Student: The target is a helix-turn-helix transcriptional regulator from Alphaproteobacteria: MIDLVDEQTACRIIGGESNPIHRSTLWRGINSGRYPRPLKMNQSTNRWRRDELIAVIERAVAERDEQAA

The starting binder is a nanobody, numbered sequentially along its chain: QVQLVESGGGLVQAGGSLKVSCAASGRSISIYSMAWFRQAPGKEREFVSGIGVFGYTNYADSVKGRFTISRDNTKNTVSLQMDSLKPEDTAVYYCAAGFFLGDEDISEADVKYWGQGTQVTVSS

Predicted structure:
Amino acid sequence: MIDLVDEQTACRIIGGESNPIHRSTLWRGINSGRYPRPLKMNQSTNRWRRDELIAVIERAVAERDEQAA
Amino acid sequence: QVQLVESGGGLVQAGGSLKVSCAASGRSISIYSMAWFRQAPGKEREFVSGIGVFGYTNYADSVKGRFTISRDNTKNTVSLQMDSLKPEDTAVYYCAAGFFLGDEDISEADVKYWGQGTQVTVSS
């Protein structure tokens, strides 16, 4: 099941519930390919797949663990 | 650890097409950016194409418009479809994986895992 979240929630998923990343950090990451691009539901509405945002975190964990090895 | 094994190389006439594939084992490629490099005789290994975790792609100028990279996380494979092949494309093609961004120029130093390579030979 695909679960969609808004920009504010995307920032909280990536940075943490109590320490969301800033909006500008999100969009720099999107433009660089670090973070997933949103789905455009209409011209003014962007939504992100939660599973893709979780993958950002999983990749960060794997990179940390594989550098330590 | 992930192991990468390329396949699909061979001999093809100029103007022809060939698809090389890379099968990964040990871990899902869903968390890795994937890339293809190639090394022609007497030359340094060079970047060919990359694909990020979220599907962003990049291509070296010399192959842009002729090659198409794709990934299939379900099959744990990455593929390179090579069309309009030229003798200059003759090389050993290497599959690569790492934490680099798939839509940027990639250094060999950014690669975490390499395959053994598959030979592609384009005859005139």

Tutor: Every structure and binding outcome here is computed, not measured.

Student: In the binder's CDR2, V53 rests against target R59, and F54 against target R34, Y35, P36, E52 and V56. What do V53G and F54Y do together?

Tutor: The pair is predicted to be damaging, and no reliable binding pose emerges. Glycine removes a side chain and loosens the backbone, which may matter, but neither mutation can be singled out.

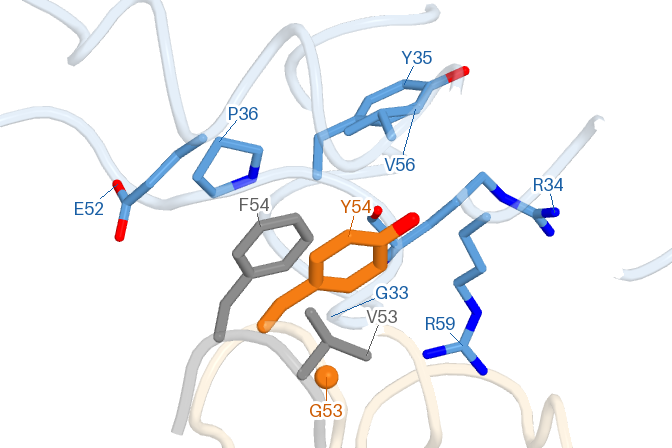
V53G and F54Y overlaid on the earlier pose near target Y35, P36 and R59, with old side chains gray, new ones orange and target residues blue. Throughout, dashed lines are the polar contacts of just the one model drawn; the text goes by what most predictions agree on, which may be fewer bonds.

Student: In CDR1, S30 has no lasting contact, and I31 only grazes target R59 and A62. What about S30R with I31V?

Tutor: This variant comes out ahead in the prediction and becomes the best design so far. R30 forms a salt bridge with target E58, while the smaller V31 settles against R59 and A62. Either charge pairing or a closer fit could be responsible.

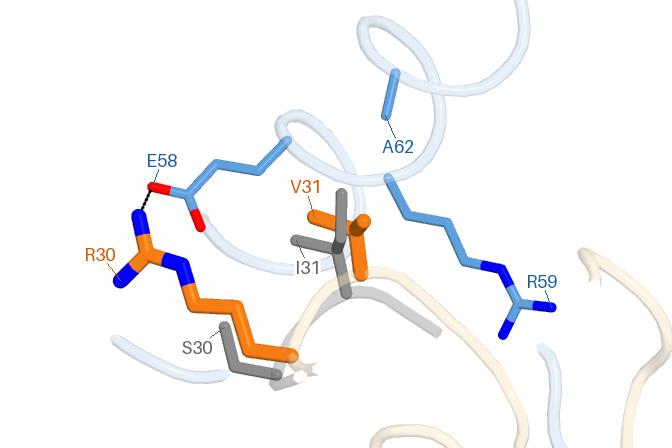
S30R and I31V beside target E58, R59 and A62.

Student: Suppose R30S removes that arginine from target E58, and L101D replaces a CDR3 leucine lying against target S32 and R34.

Tutor: The combination is predicted to be tolerated, with no gain, so it is not kept. The E58 bridge disappears, but D101 forms one with R34, and binder V31 and F54 add contacts. Gains and losses may cancel.

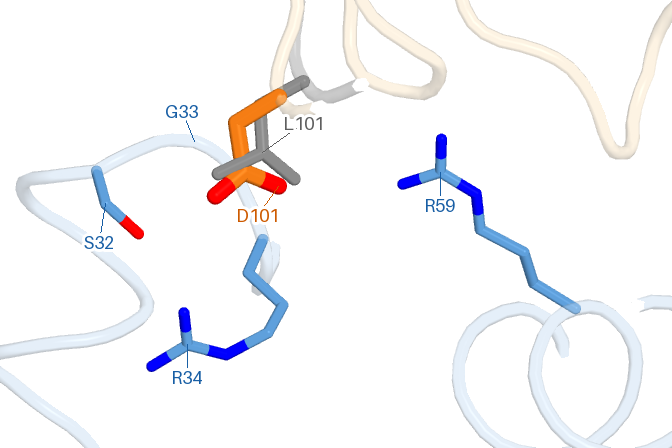
L101D near target S32, R34 and R59.

Student: Binder F100 hydrogen-bonds to target R59 through its backbone. How does F100V fare?

Tutor: It falls behind in the prediction. V100 loses the bond and scarcely reaches R59. Although the bond belongs to the backbone, the side chain may help set the loop shape that presents it.

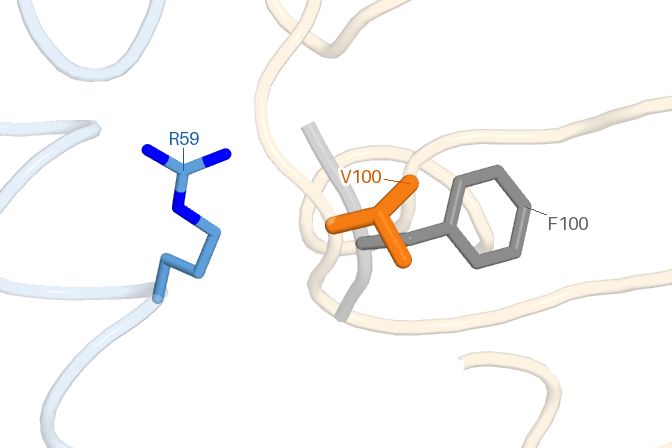
F100V beside target R59.

Student: What if V53Q replaces the valine resting on target R59?

Tutor: That is predicted to be advantageous, and Q53 joins R30 and V31 in the best design so far. Glutamine still lies against R59, and it also hydrogen-bonds to the backbone of target A55. Its length and polar tip probably supply an anchor that valine cannot.

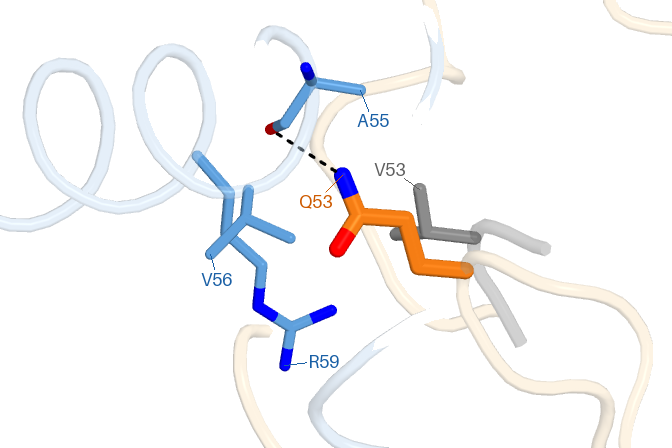
V53Q near target A55, V56 and R59.

Student: Binder R27 touches target A62 and pairs with E66. F99 lies across target R59, A62 and E63, with a backbone bond to R59. What happens with R27Y and F99Q?

Tutor: They come out far behind in the prediction, without a dependable pose. Removing a positive charge and an aromatic ring together may leave too little grip on this target helix.

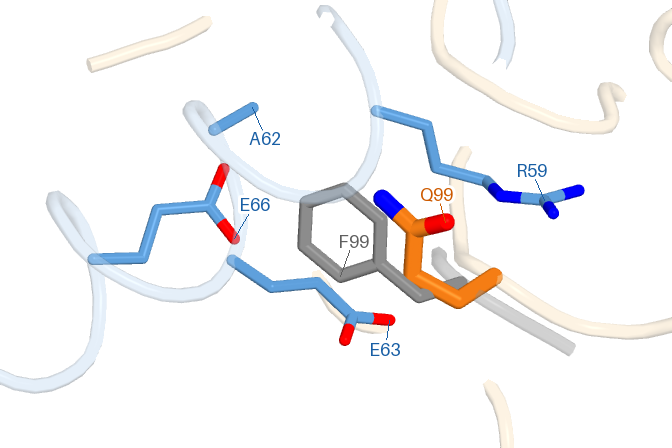
F99Q with target R59, A62, E63 and E66.

Student: In CDR3, L101 touches target R34, while G102 has no stable partner. What about L101Y and G102Q?

Tutor: The prediction puts this variant ahead, making it the best design so far. Y101 lies against both target R34 and R59, and binder D103 and E104 now form salt bridges with R34, though D103 leaves target S32. Q102 makes no lasting contact. The tyrosine may organize the loop, but the glutamine could contribute too.

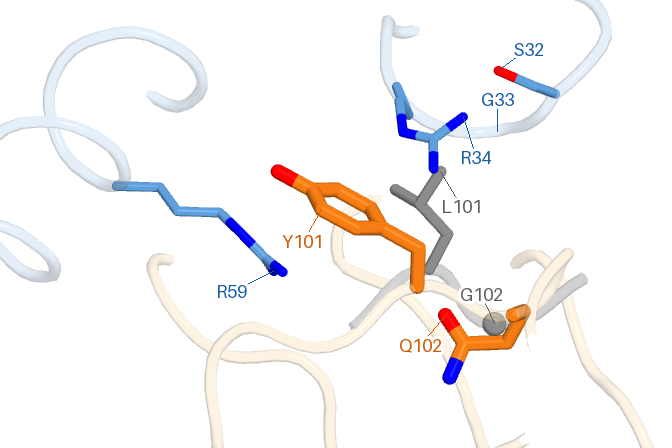
L101Y and G102Q near target S32, R34 and R59.

Student: V31 sits against target E58, R59 and A62, and K112 rests on target E66 and bonds to its backbone. How do V31T and K112D do?

Tutor: Together they are predicted to be damaging. T31 loses A62, and D112 puts a negative charge close to E66. Repulsion and reduced nonpolar contact are both plausible costs.

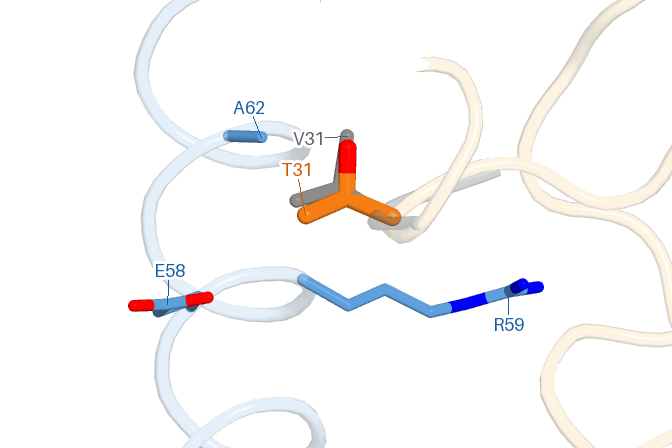
V31T beside target E58, R59 and A62.

Student: Q53 bonds to target A55 and touches R59, while Y101 spans target R34 and R59. What about Q53V with Y101D?

Tutor: This variant lands far behind in the prediction. V53 keeps R59 but loses the A55 bond. D101 pairs with R34, yet binder D103 and E104 lose their bridges to it. One new charge pair apparently cannot cover those losses.

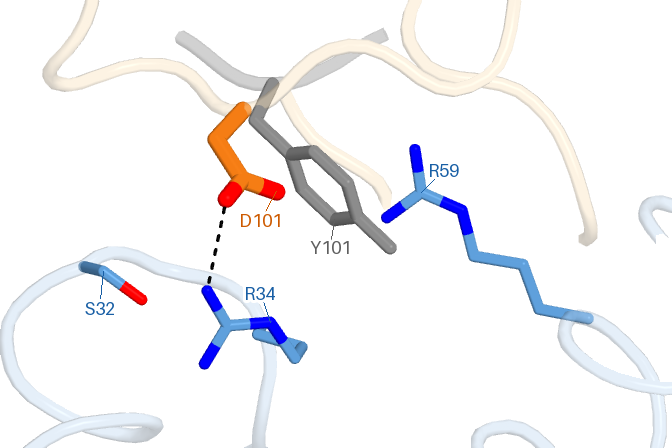
Y101D near target S32, R34 and R59.

Student: Target E66 has a salt bridge with binder R27, and a hydrogen bond and close contact with Y113. What do R27L and Y113N do?

Tutor: They are predicted to be damaging. Neither replacement holds on to the target. Binder V31 also leaves A62, and the bonds from F99 to R59 and K112 to E66 disappear. The partners of E66 may therefore steady neighboring contacts.

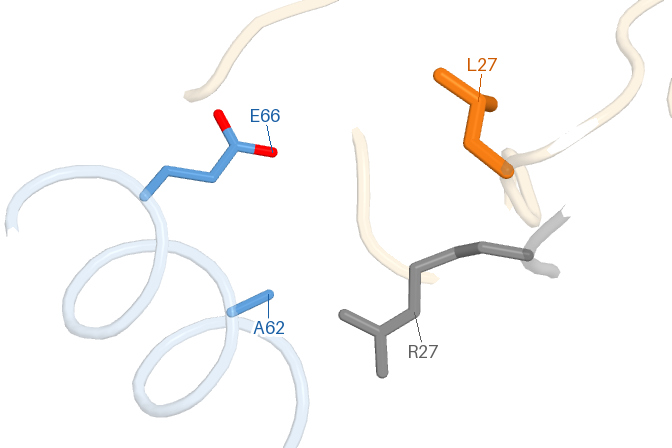
R27L near target A62 and E66.

Student: F54 nestles among target R34, Y35, P36, E52, A55 and V56. Y56 bonds to the backbone of target I30 and touches S32, G33 and R37. What about F54Y with Y56D?

Tutor: The prediction is essentially unchanged, so the best design so far stays. Y54 keeps most of the ring's contacts and hydrogen-bonds to the backbone of target E52 and V56, while D56 only brushes S32 and G33. The new bonds may offset the lost ones, or position 56 may matter little.

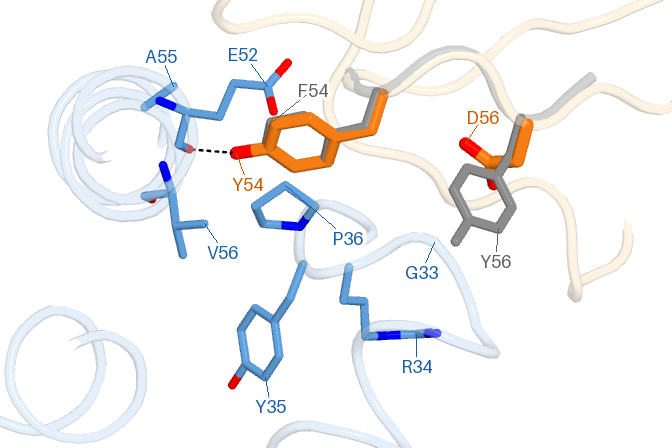
F54Y and Y56D with target G33, Y35, P36, E52 and V56.

Student: R30 pairs with target E58, and Q53 bonds to target A55. What if R30S and Q53V restore the starting residues?

Tutor: That is predicted to be severely damaging. Both interactions vanish, as do the bridges from binder D103 and E104 to target R34, despite some new contacts elsewhere. Positions 30 and 53 may help seat the whole binder.

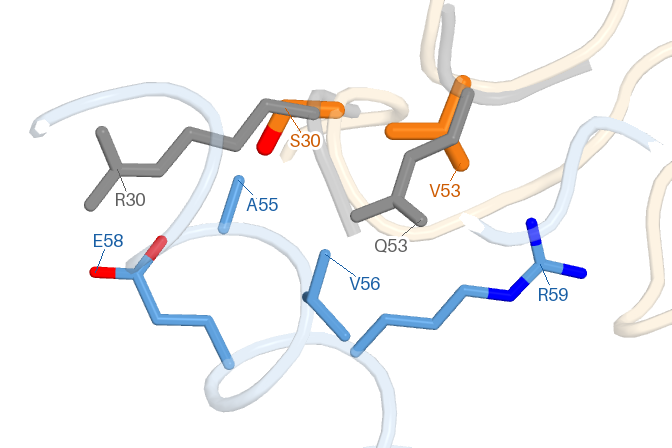
R30S and Q53V near target A55, E58 and R59.

Student: How about F54H alone, changing the ring that touches target R34 through P36, E52, A55 and V56?

Tutor: It comes out behind in the prediction. Of those partners, H54 retains only Y35 and P36. Histidine is smaller and more polar, so it probably fills this site less well.

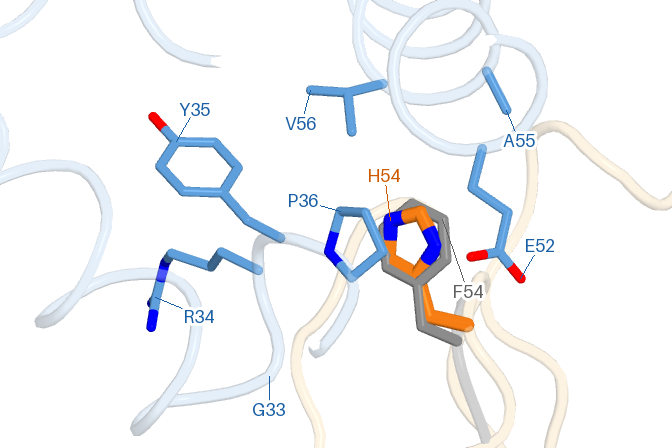
F54H among target Y35, P36, E52 and V56.

Student: V31 touches target E58, R59 and A62, and Y101 touches target R34 and R59. What follows from V31T and Y101L?

Tutor: The prediction places the pair behind. T31 again loses A62, L101 loses R59, and binder D103 and E104 no longer bridge to R34. Q102 is still present, which suggests it cannot maintain those bridges by itself.

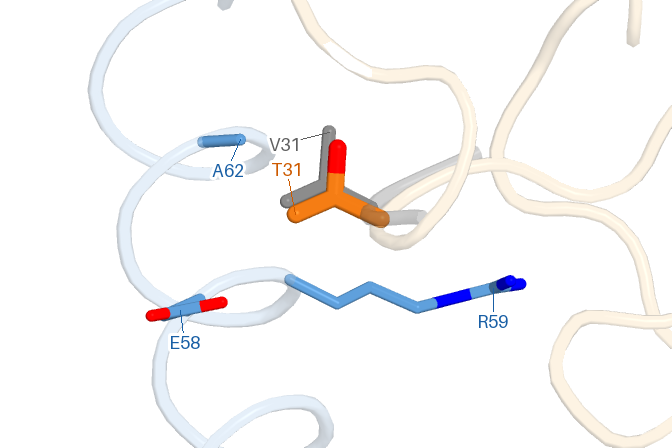
V31T near target E58, R59 and A62.

Student: What about F54Y, in the site around target Y35 and P36, combined with K112L, at the lysine bonded to target E66?

Tutor: This one is predicted to be strongly damaging. Y54 again bonds to the backbone of target E52 and V56, though its ring touches less, and L112 hardly meets E66. Since F54Y was tolerated alongside Y56D, losing the lysine is the likelier cause, but that remains an inference.

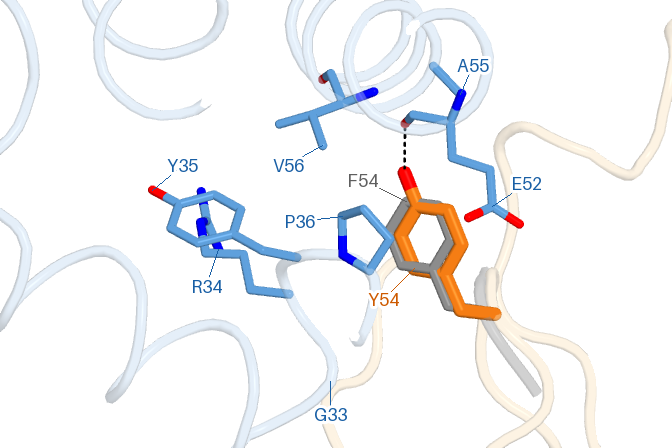
F54Y with target Y35, P36, E52 and V56.

Student: Y101 lies on target R34 and R59, and Y113 bonds to target E66. How do Y101A and Y113G fare?

Tutor: They come out behind in the prediction. Neither small residue keeps a contact, and binder D103 and E104 lose their bridges while K112 loses its bond. Each ring may support its neighbors as well as touching the target.

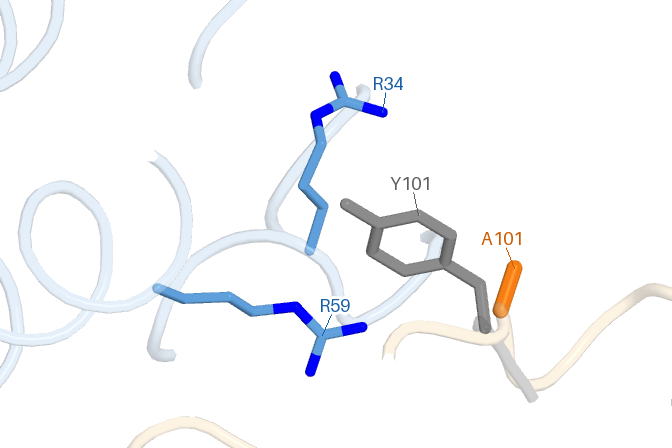
Y101A beside target R34 and R59.

Student: F99 covers target R59, A62, E63 and E66, with its backbone bonded to R59. What does F99P do?

Tutor: It is predicted to be highly damaging. P99 merely grazes E63. Binder F99's bond to R59 is gone, along with those of S33 and F100, and new bonds from Q53 and Q102 do not compensate. Proline lacks the broad ring and restricts the backbone, probably reshaping the loop.

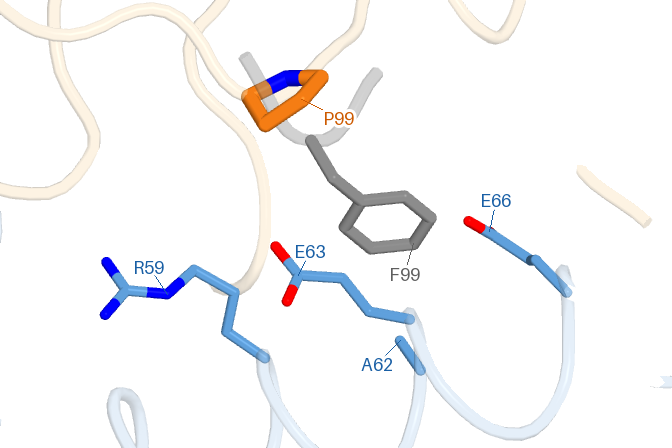
F99P near target R59, A62, E63 and E66.

Student: V31 and F99 both touch target R59 and A62, and F99 reaches E66. What about V31I with F99L?

Tutor: The pair finishes far behind in the prediction. I31 gains a backbone bond to R59 but loses A62. L99 keeps its R59 bond but misses E66, and binder R27, Y32 and K112 each lose an interaction with E66 too. Shape seems to matter here beyond hydrophobicity.

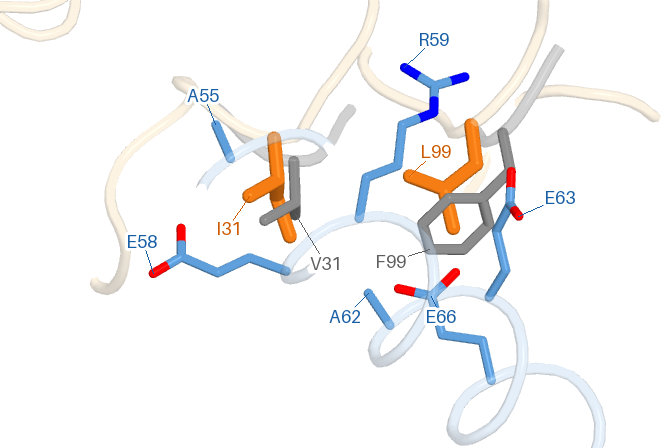
V31I and F99L with target R59, A62, E63 and E66.

Student: And V31I, at the valine against target E58, R59 and A62, together with G98E, at a CDR3 glycine that only skims R59?

Tutor: That variant is predicted to be damaging. I31 again trades A62 for a backbone bond to R59, while E98 forms no salt bridge. Binder D103 and E104 lose target R34, and K112 loses its E66 bond. The added bulk may shift the loops.

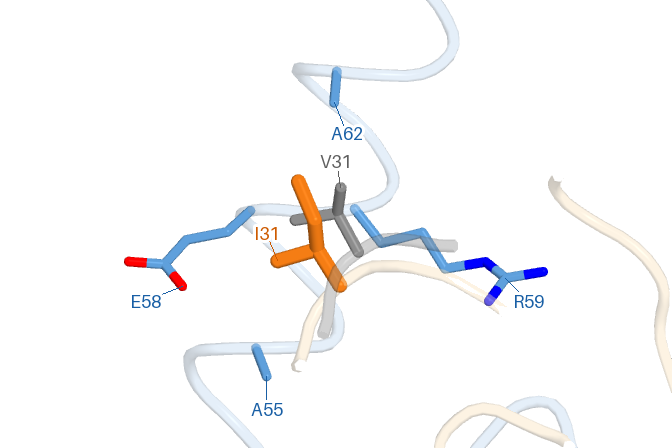
V31I near target E58, R59 and A62.

Student: Which design is best overall?

Tutor: The one carrying S30R, I31V, V53Q, L101Y and G102Q. It comes out far ahead of the start in the prediction, with a confidently modelled interface: QVQLVESGGGLVQAGGSLKVSCAASGRSIRVYSMAWFRQAPGKEREFVSGIGQFGYTNYADSVKGRFTISRDNTKNTVSLQMDSLKPEDTAVYYCAAGFFYQDEDISEADVKYWGQGTQVTVSS

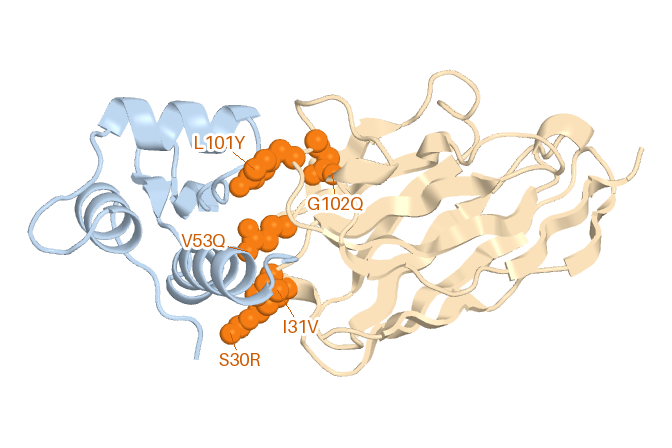
The final complex, with the target pale blue, the binder pale orange and changed side chains as orange spheres.

Student: What does this target want from a binder?

Tutor: The predictions favor surrounding target R59 with a compact valine at binder position 31, a glutamine at 53 that also reaches the A55 backbone, and phenylalanines at 99 and 100, whose backbones bond to R59.

They favor positive or hydrogen-bonding partners for the acidic residues on that helix: binder R30 for target E58, and R27, Y32, K112 and Y113 for target E66. Target R34 is best served by binder Y101 with acidic D103 and E104 nearby. The site around target Y35 and P36 suits phenylalanine at 54, or possibly tyrosine, while 56 appears more forgiving.

They disfavor histidine at 54, valine at 53 or 100, and proline at 99. On the less certain evidence of paired mutations, avoid other replacements for V31 or F99, shrinking Y101, stripping away the partners of E66, or placing a negative charge beside it.